# A nanobody against a YceI family protein

The starting design was a 118-residue nanobody modelled against a YceI family protein from Solirubrobacterales. All structures and binding effects described here came from prediction, not experiment.

Target: MSQNFGPDNASLTIRTGRTGGAAKAGHDLVIEVESWQATLDPEAQPALTLTADARSLRVLDGHGGIKSLSEGDKTDIKKTIDKEVLKGCDIEFRSSDVQETPGGLSVRGELTLNGKQSPVTFDLATAEGGRVHGSATVTQSAFGMKPYSALFGALKVADDVEVAIDTKAG

Starting nanobody: QVQLVETGGGLVQPGGSLKLSCAASGSISSINVTGWYRQAPGKQRELVATMFPGGYIYSEDSVKGRFTISRDNAKNTVYLQMNSLKPEDTAVYYCNAGNLYGRSPQYWGQGTQVTVSS

With each chain numbered sequentially, the nanobody's CDR2 residues T50, F52, Y56 and Y58 covered a largely nonpolar target surface formed by G21, A22, K24, A25, I66 and L151. In CDR3, Y101 lay against target L69, D73 and I77 and hydrogen-bonded through its backbone to T80, while R103 formed a salt bridge with target D76. Framework residues Y37, R45 and W108 gathered around target F152.

Each step was compared with the parent sequence, the best design up to that point.

## Y56R, N99V and L100M

With Y56R, N99V and L100M, the nanobody was predicted to bind far worse. In the parent, Y56 rested on target K24, A25 and I66, while N99 and L100 only grazed the target. The variant could not be placed reliably, leaving the cause unresolved.

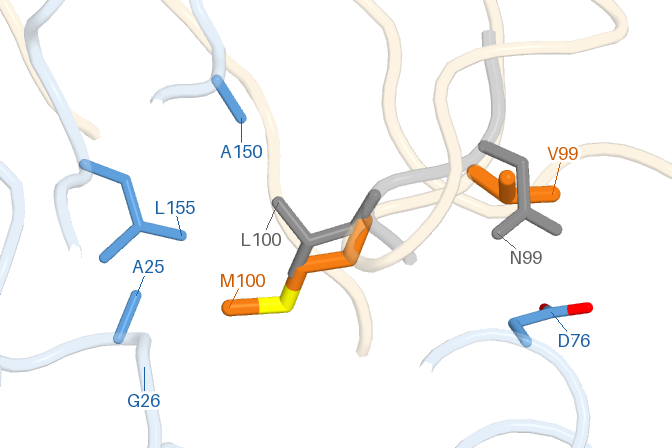
L100M and N99V near target A25, D76, A150 and L155, with old side chains gray, new ones orange and target residues blue. Only one of the repeated predictions is pictured each time, with dashes for its possible hydrogen bonds; the discussion ignores those that don't recur across predictions.

## P53Y, Y58W and R103K

The combination of P53Y, Y58W and R103K was computed to be unfavorable. It enlarged residues beside target I66 and K67 and over G21 and A22, and altered the salt-bridge partner of target D76. No dependable model emerged to show which change mattered.

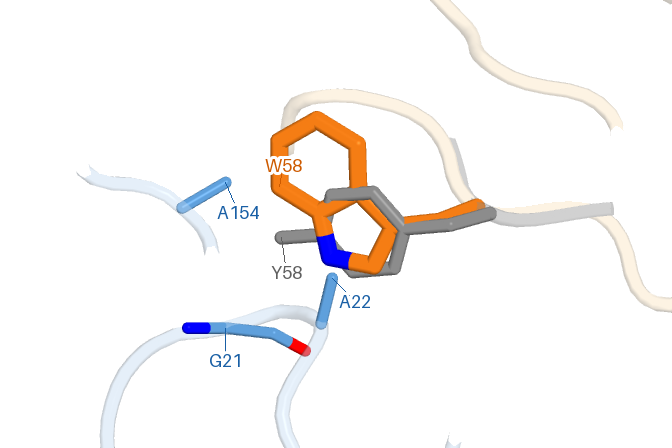
Y58W beside target G21, A22 and A154.

## F52L, Y58N and Y101H

A variant carrying F52L, Y58N and Y101H was predicted to bind more weakly. Each smaller side chain gave up a target partner: L52 lost A22, N58 lost G21 and H101 lost L69. Binder L100 gained target L151, but R103 lost its packing against D76. Reduced aromatic coverage was a plausible shared cause.

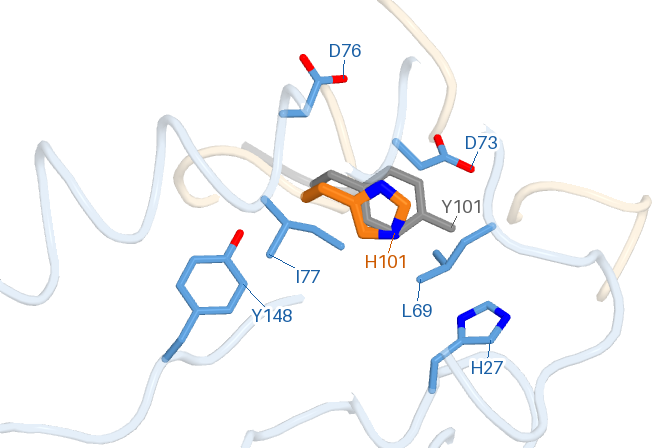
Y101H among target H27, L69, D73, D76, I77 and Y148.

## Y58L and Y101H

Together, Y58L and Y101H were predicted to bind much more weakly. Both removed tyrosines, one from target G21 and A22, the other from L69, D73 and I77. The modelled placement was too uncertain to reveal new contacts.

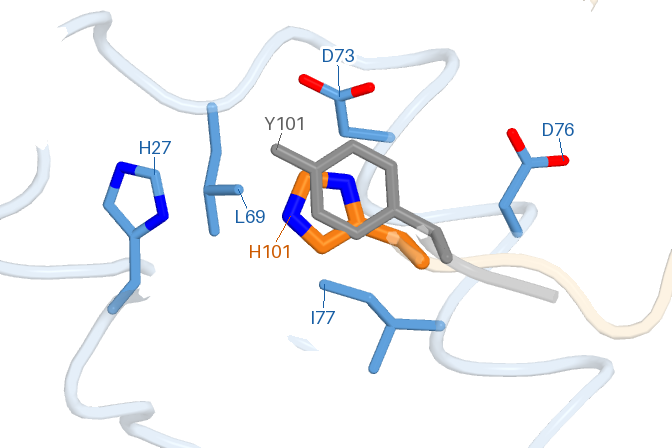
Y101H with target H27, L69, D73, D76 and I77.

## G98Q

G98Q was predicted to bind better and became the parent. The glycine had made no consistent contact, and the glutamine only brushed target L151. Elsewhere, binder Y58 reached target A154 and L100 settled against L151, although R103 lost its packing against D76. The benefit may have been indirect, with a less flexible residue helping to position CDR3.

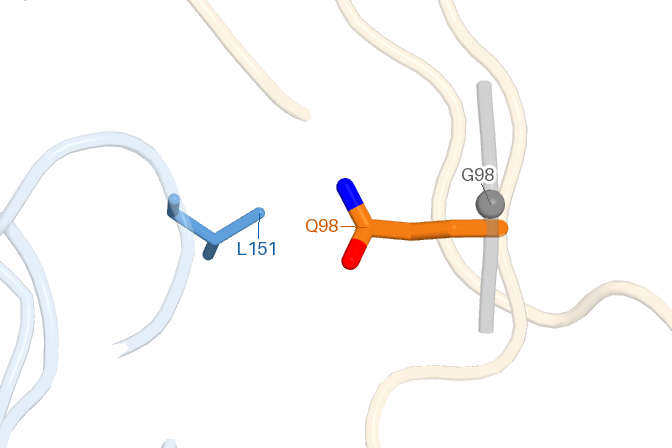
G98Q near target L151.

## Y58R

The Y58R variant was predicted to bind worse. Arginine kept target G21 and A22 and added a hydrogen bond to the G21 backbone, but lost A154. A flexible, charged chain apparently suited this shallow surface less well than a flat ring.

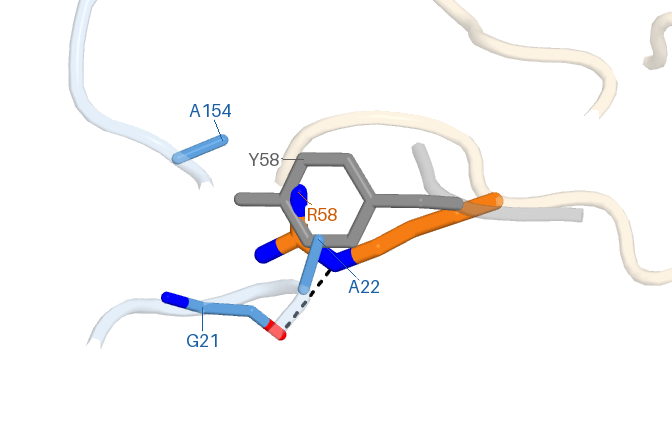
Y58R against target G21, A22 and A154.

## G54S

G54S left predicted binding essentially unchanged. Serine turned a marginal approach to target I66 and K67 into packing against I66, but the added contact brought no clear benefit, and glycine stayed.

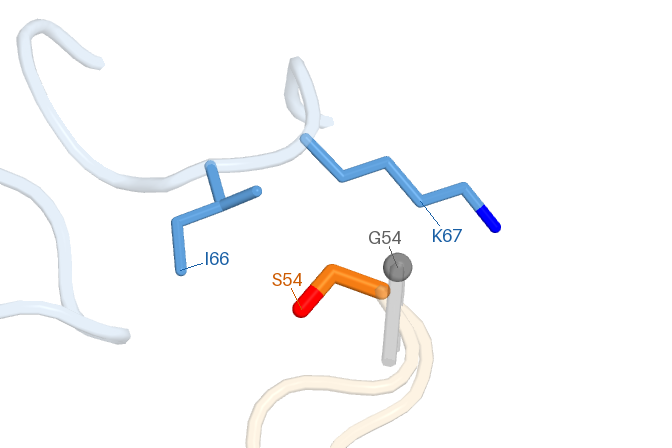
G54S beside target I66 and K67.

## Y101I and G102N

Pairing Y101I with G102N was computed to be unfavorable. Isoleucine kept target D73 but lost L69, I77 and the backbone hydrogen bond to T80, while N102 met D76. Binder L100 and R103 gained hydrogen bonds to target Y148, but N99 lost its bond to D76 and L100 left L155. The new polar contacts seemingly could not offset these losses.

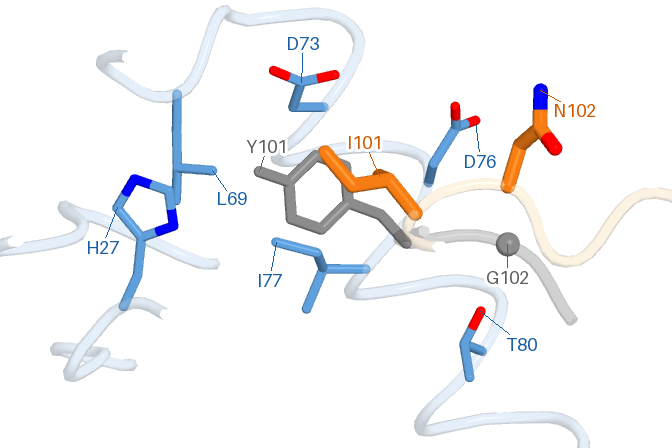
Y101I and G102N near target L69, D73, D76, I77 and T80.

## T50P

T50P was computed to be roughly neutral. Proline pressed against target L151, which threonine only skimmed in this parent. The closer nonpolar contact gave no evident advantage and was not kept.

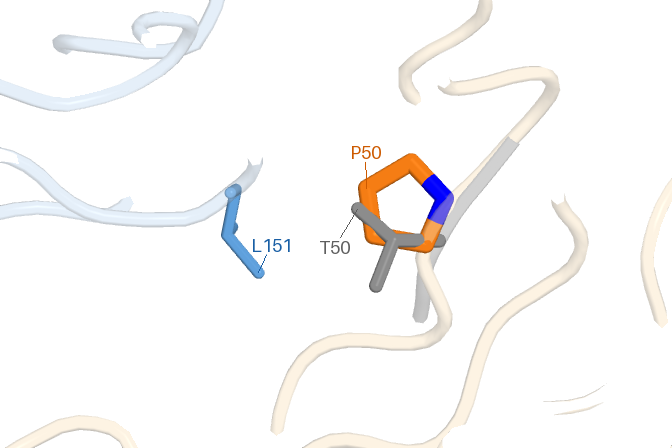
T50P next to target L151.

## Y56L, I57T and Q106N

With Y56L, I57T and Q106N, the design was predicted to bind more tightly, and all three entered the parent sequence. Leucine met the same target residues as tyrosine, K24, A25 and I66, while positions 57 and 106 made no lasting contact before or after. A compact aliphatic side chain may have suited that patch, but the contacts did not explain the gain or single out a substitution.

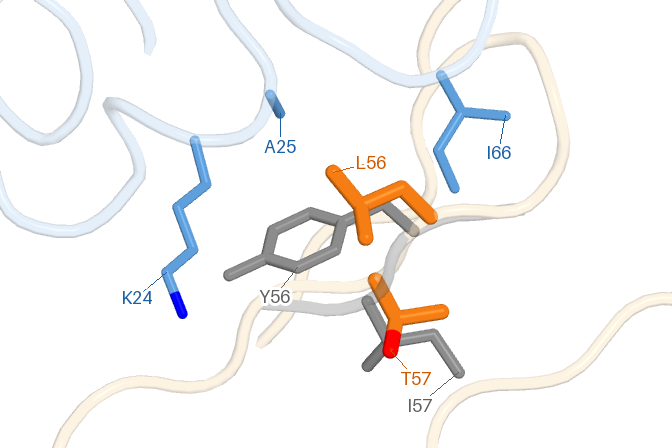
Y56L and I57T near target K24, A25 and I66.

## Y101R

Y101R was computed to be strongly unfavorable. Arginine retained target D73, I77 and the backbone bond to T80, and added a hydrogen bond to H27, but lost L69. Binder P53 also parted from target K67, and N99 lost its bond to D76. Despite the nearby aspartates, this site appeared to need a broad ring more than a positive charge.

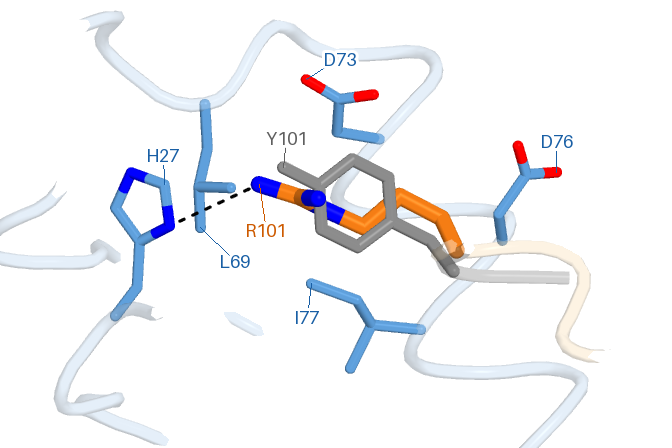
Y101R among target H27, L69, D73, D76 and I77.

## G54E

The nanobody bearing G54E was predicted to bind more weakly. Glutamate lay against target I66 and K67, which glycine had scarcely reached, but formed no salt bridge with the lysine. Partly burying an unpaired charge may have cost more than the packing returned.

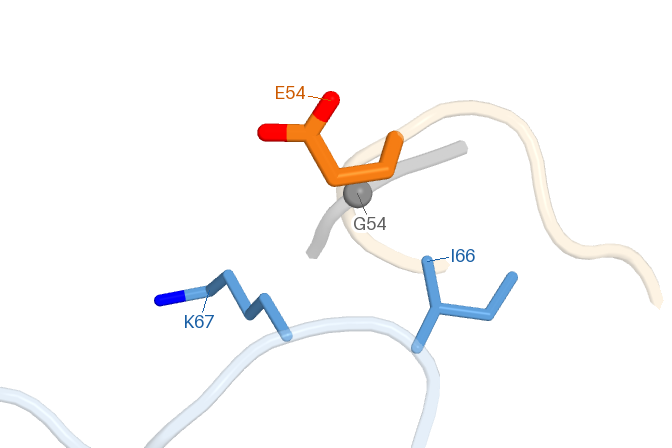
G54E against target I66 and K67.

## L56M

L56M made no appreciable difference to predicted binding. Methionine covered target K24, A25 and I66 just as leucine had, suggesting that either aliphatic chain served. Leucine remained.

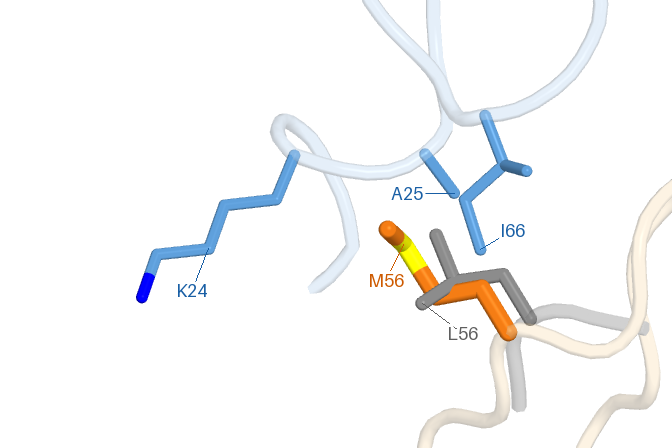
L56M over target K24, A25 and I66.

## F52V, P53T and Y58F

The F52V, P53T and Y58F variant was predicted to bind far worse. Valine kept target A25 but no longer spanned A22 and L151, and threonine loosened proline's contact with K67. F58 preserved the contacts with target G21 and A22. The lost packing pointed toward positions 52 and 53, though neither was tested alone.

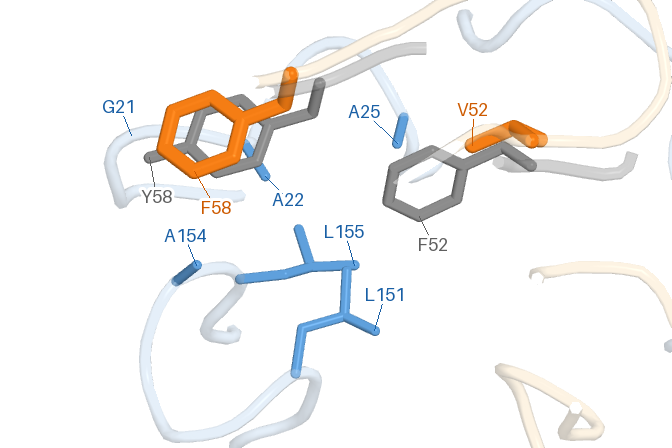
Y58F and F52V near target G21, A22, A25, L151 and A154.

## Y58R

In the current parent, Y58R was predicted to bind much more weakly. Arginine again covered target G21 and A22 and bonded to the G21 backbone, while binder P53 lost target K67. Tyrosine had no A154 contact to lose here, which suggested a mismatch in arginine's own shape or charge.

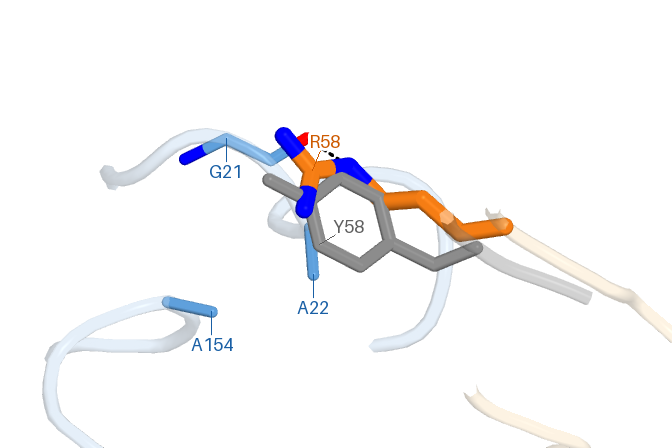
Y58R beside target G21, A22 and A154.

## Y58H

Y58H was predicted to bind about as well as the parent, which was retained. Like arginine, histidine contacted target G21 and A22 and hydrogen-bonded to the G21 backbone. Their different outcomes implied that a flat, largely uncharged ring mattered more than that bond.

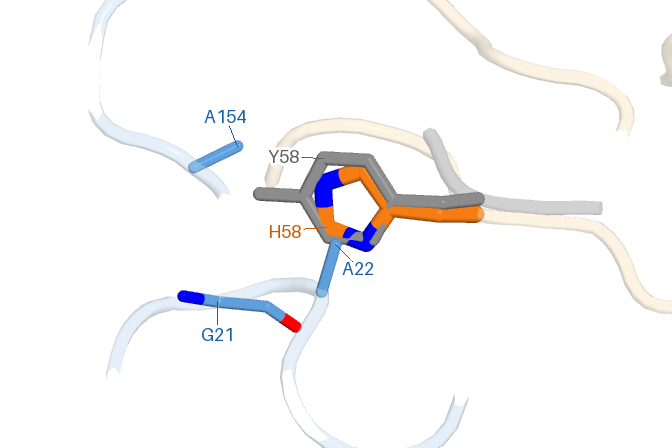
Y58H beside target G21, A22 and A154.

## G102L and N106Q

G102L with N106Q was computed to be favorable, and both were carried forward. Leucine lay against target D76, where glycine had only grazed D76 and T80. The restored Q106 remained without a consistent contact. Added coverage of the target helix was the likelier explanation, although the substitutions were not separated.

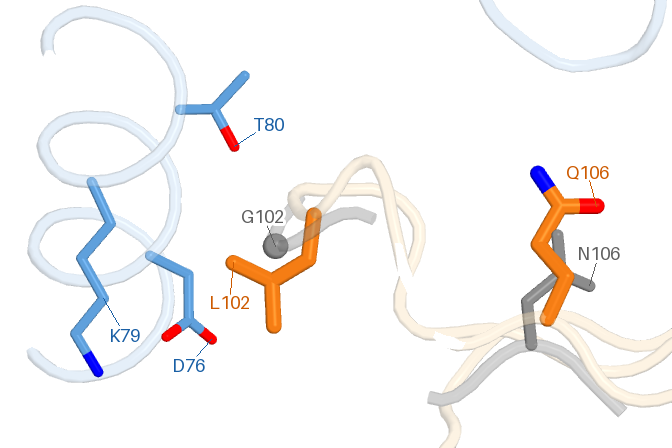
The G102L and N106Q variant near target D76, K79 and T80.

## F52D, Y58H and L100K

Combining F52D, Y58H and L100K was computed to be highly unfavorable and gave no trustworthy placement. In the parent, F52 covered target A22, A25 and L151, and L100 covered L151 and L155. Since Y58H alone had been tolerated earlier, the charges introduced at these nonpolar sites were the probable cause.

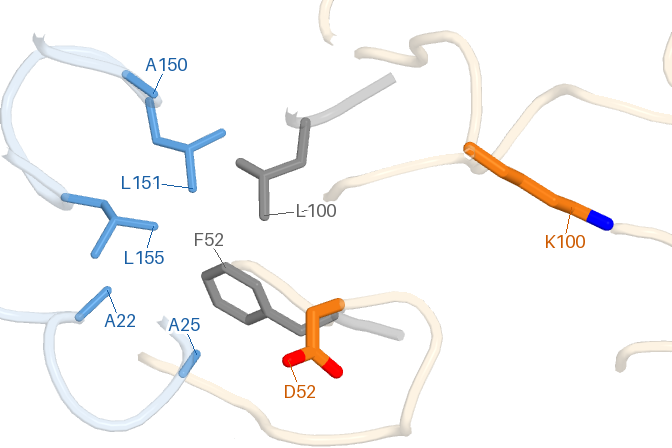
F52D and L100K laid onto the earlier design's pose, near target A22, A25, A150, L151 and L155.

## The resulting design

The best design came from the G102L and N106Q step and differed from the start by Y56L, I57T, G98Q and G102L. It was predicted to bind far better than the starting nanobody, with a confidently modelled interface.

Final nanobody: QVQLVETGGGLVQPGGSLKLSCAASGSISSINVTGWYRQAPGKQRELVATMFPGGLTYSEDSVKGRFTISRDNAKNTVYLQMNSLKPEDTAVYYCNAQNLYLRSPQYWGQGTQVTVSS

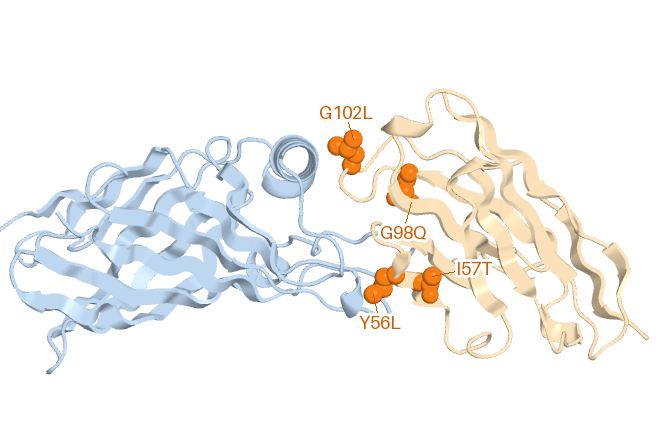
The whole complex, with the target pale blue, the binder pale orange and side chains that differ from the start as orange spheres.

## What this target wants from a binder

The predictions favored nonpolar coverage of the target's loops and adjoining helices. In CDR2, that meant F52 spanning target A22, A25 and L151, leucine or methionine at 56 against A25 and I66, and tyrosine or histidine at 58 over G21 and A22. Position 54 accommodated small, uncharged residues.

In CDR3, the favored arrangement had glutamine at 98, L100 against target L151 and L155, and Y101 across L69, D73, D76 and I77, with its backbone bonded to T80. Binder N99 hydrogen-bonded to target D76, L102 lay against it, and R103 rested on E84 and Y148. Framework Y37, R45 and W108 held target F152 in both the starting and final designs, but were never varied.

The predictions disfavored arginine at 58 or 101 and glutamate at 54. Combinations that shrank F52 or Y101, or put charges at 52 and 100, also fared poorly. An extra hydrogen bond did not make up for trading a well-seated aromatic ring for a charged chain.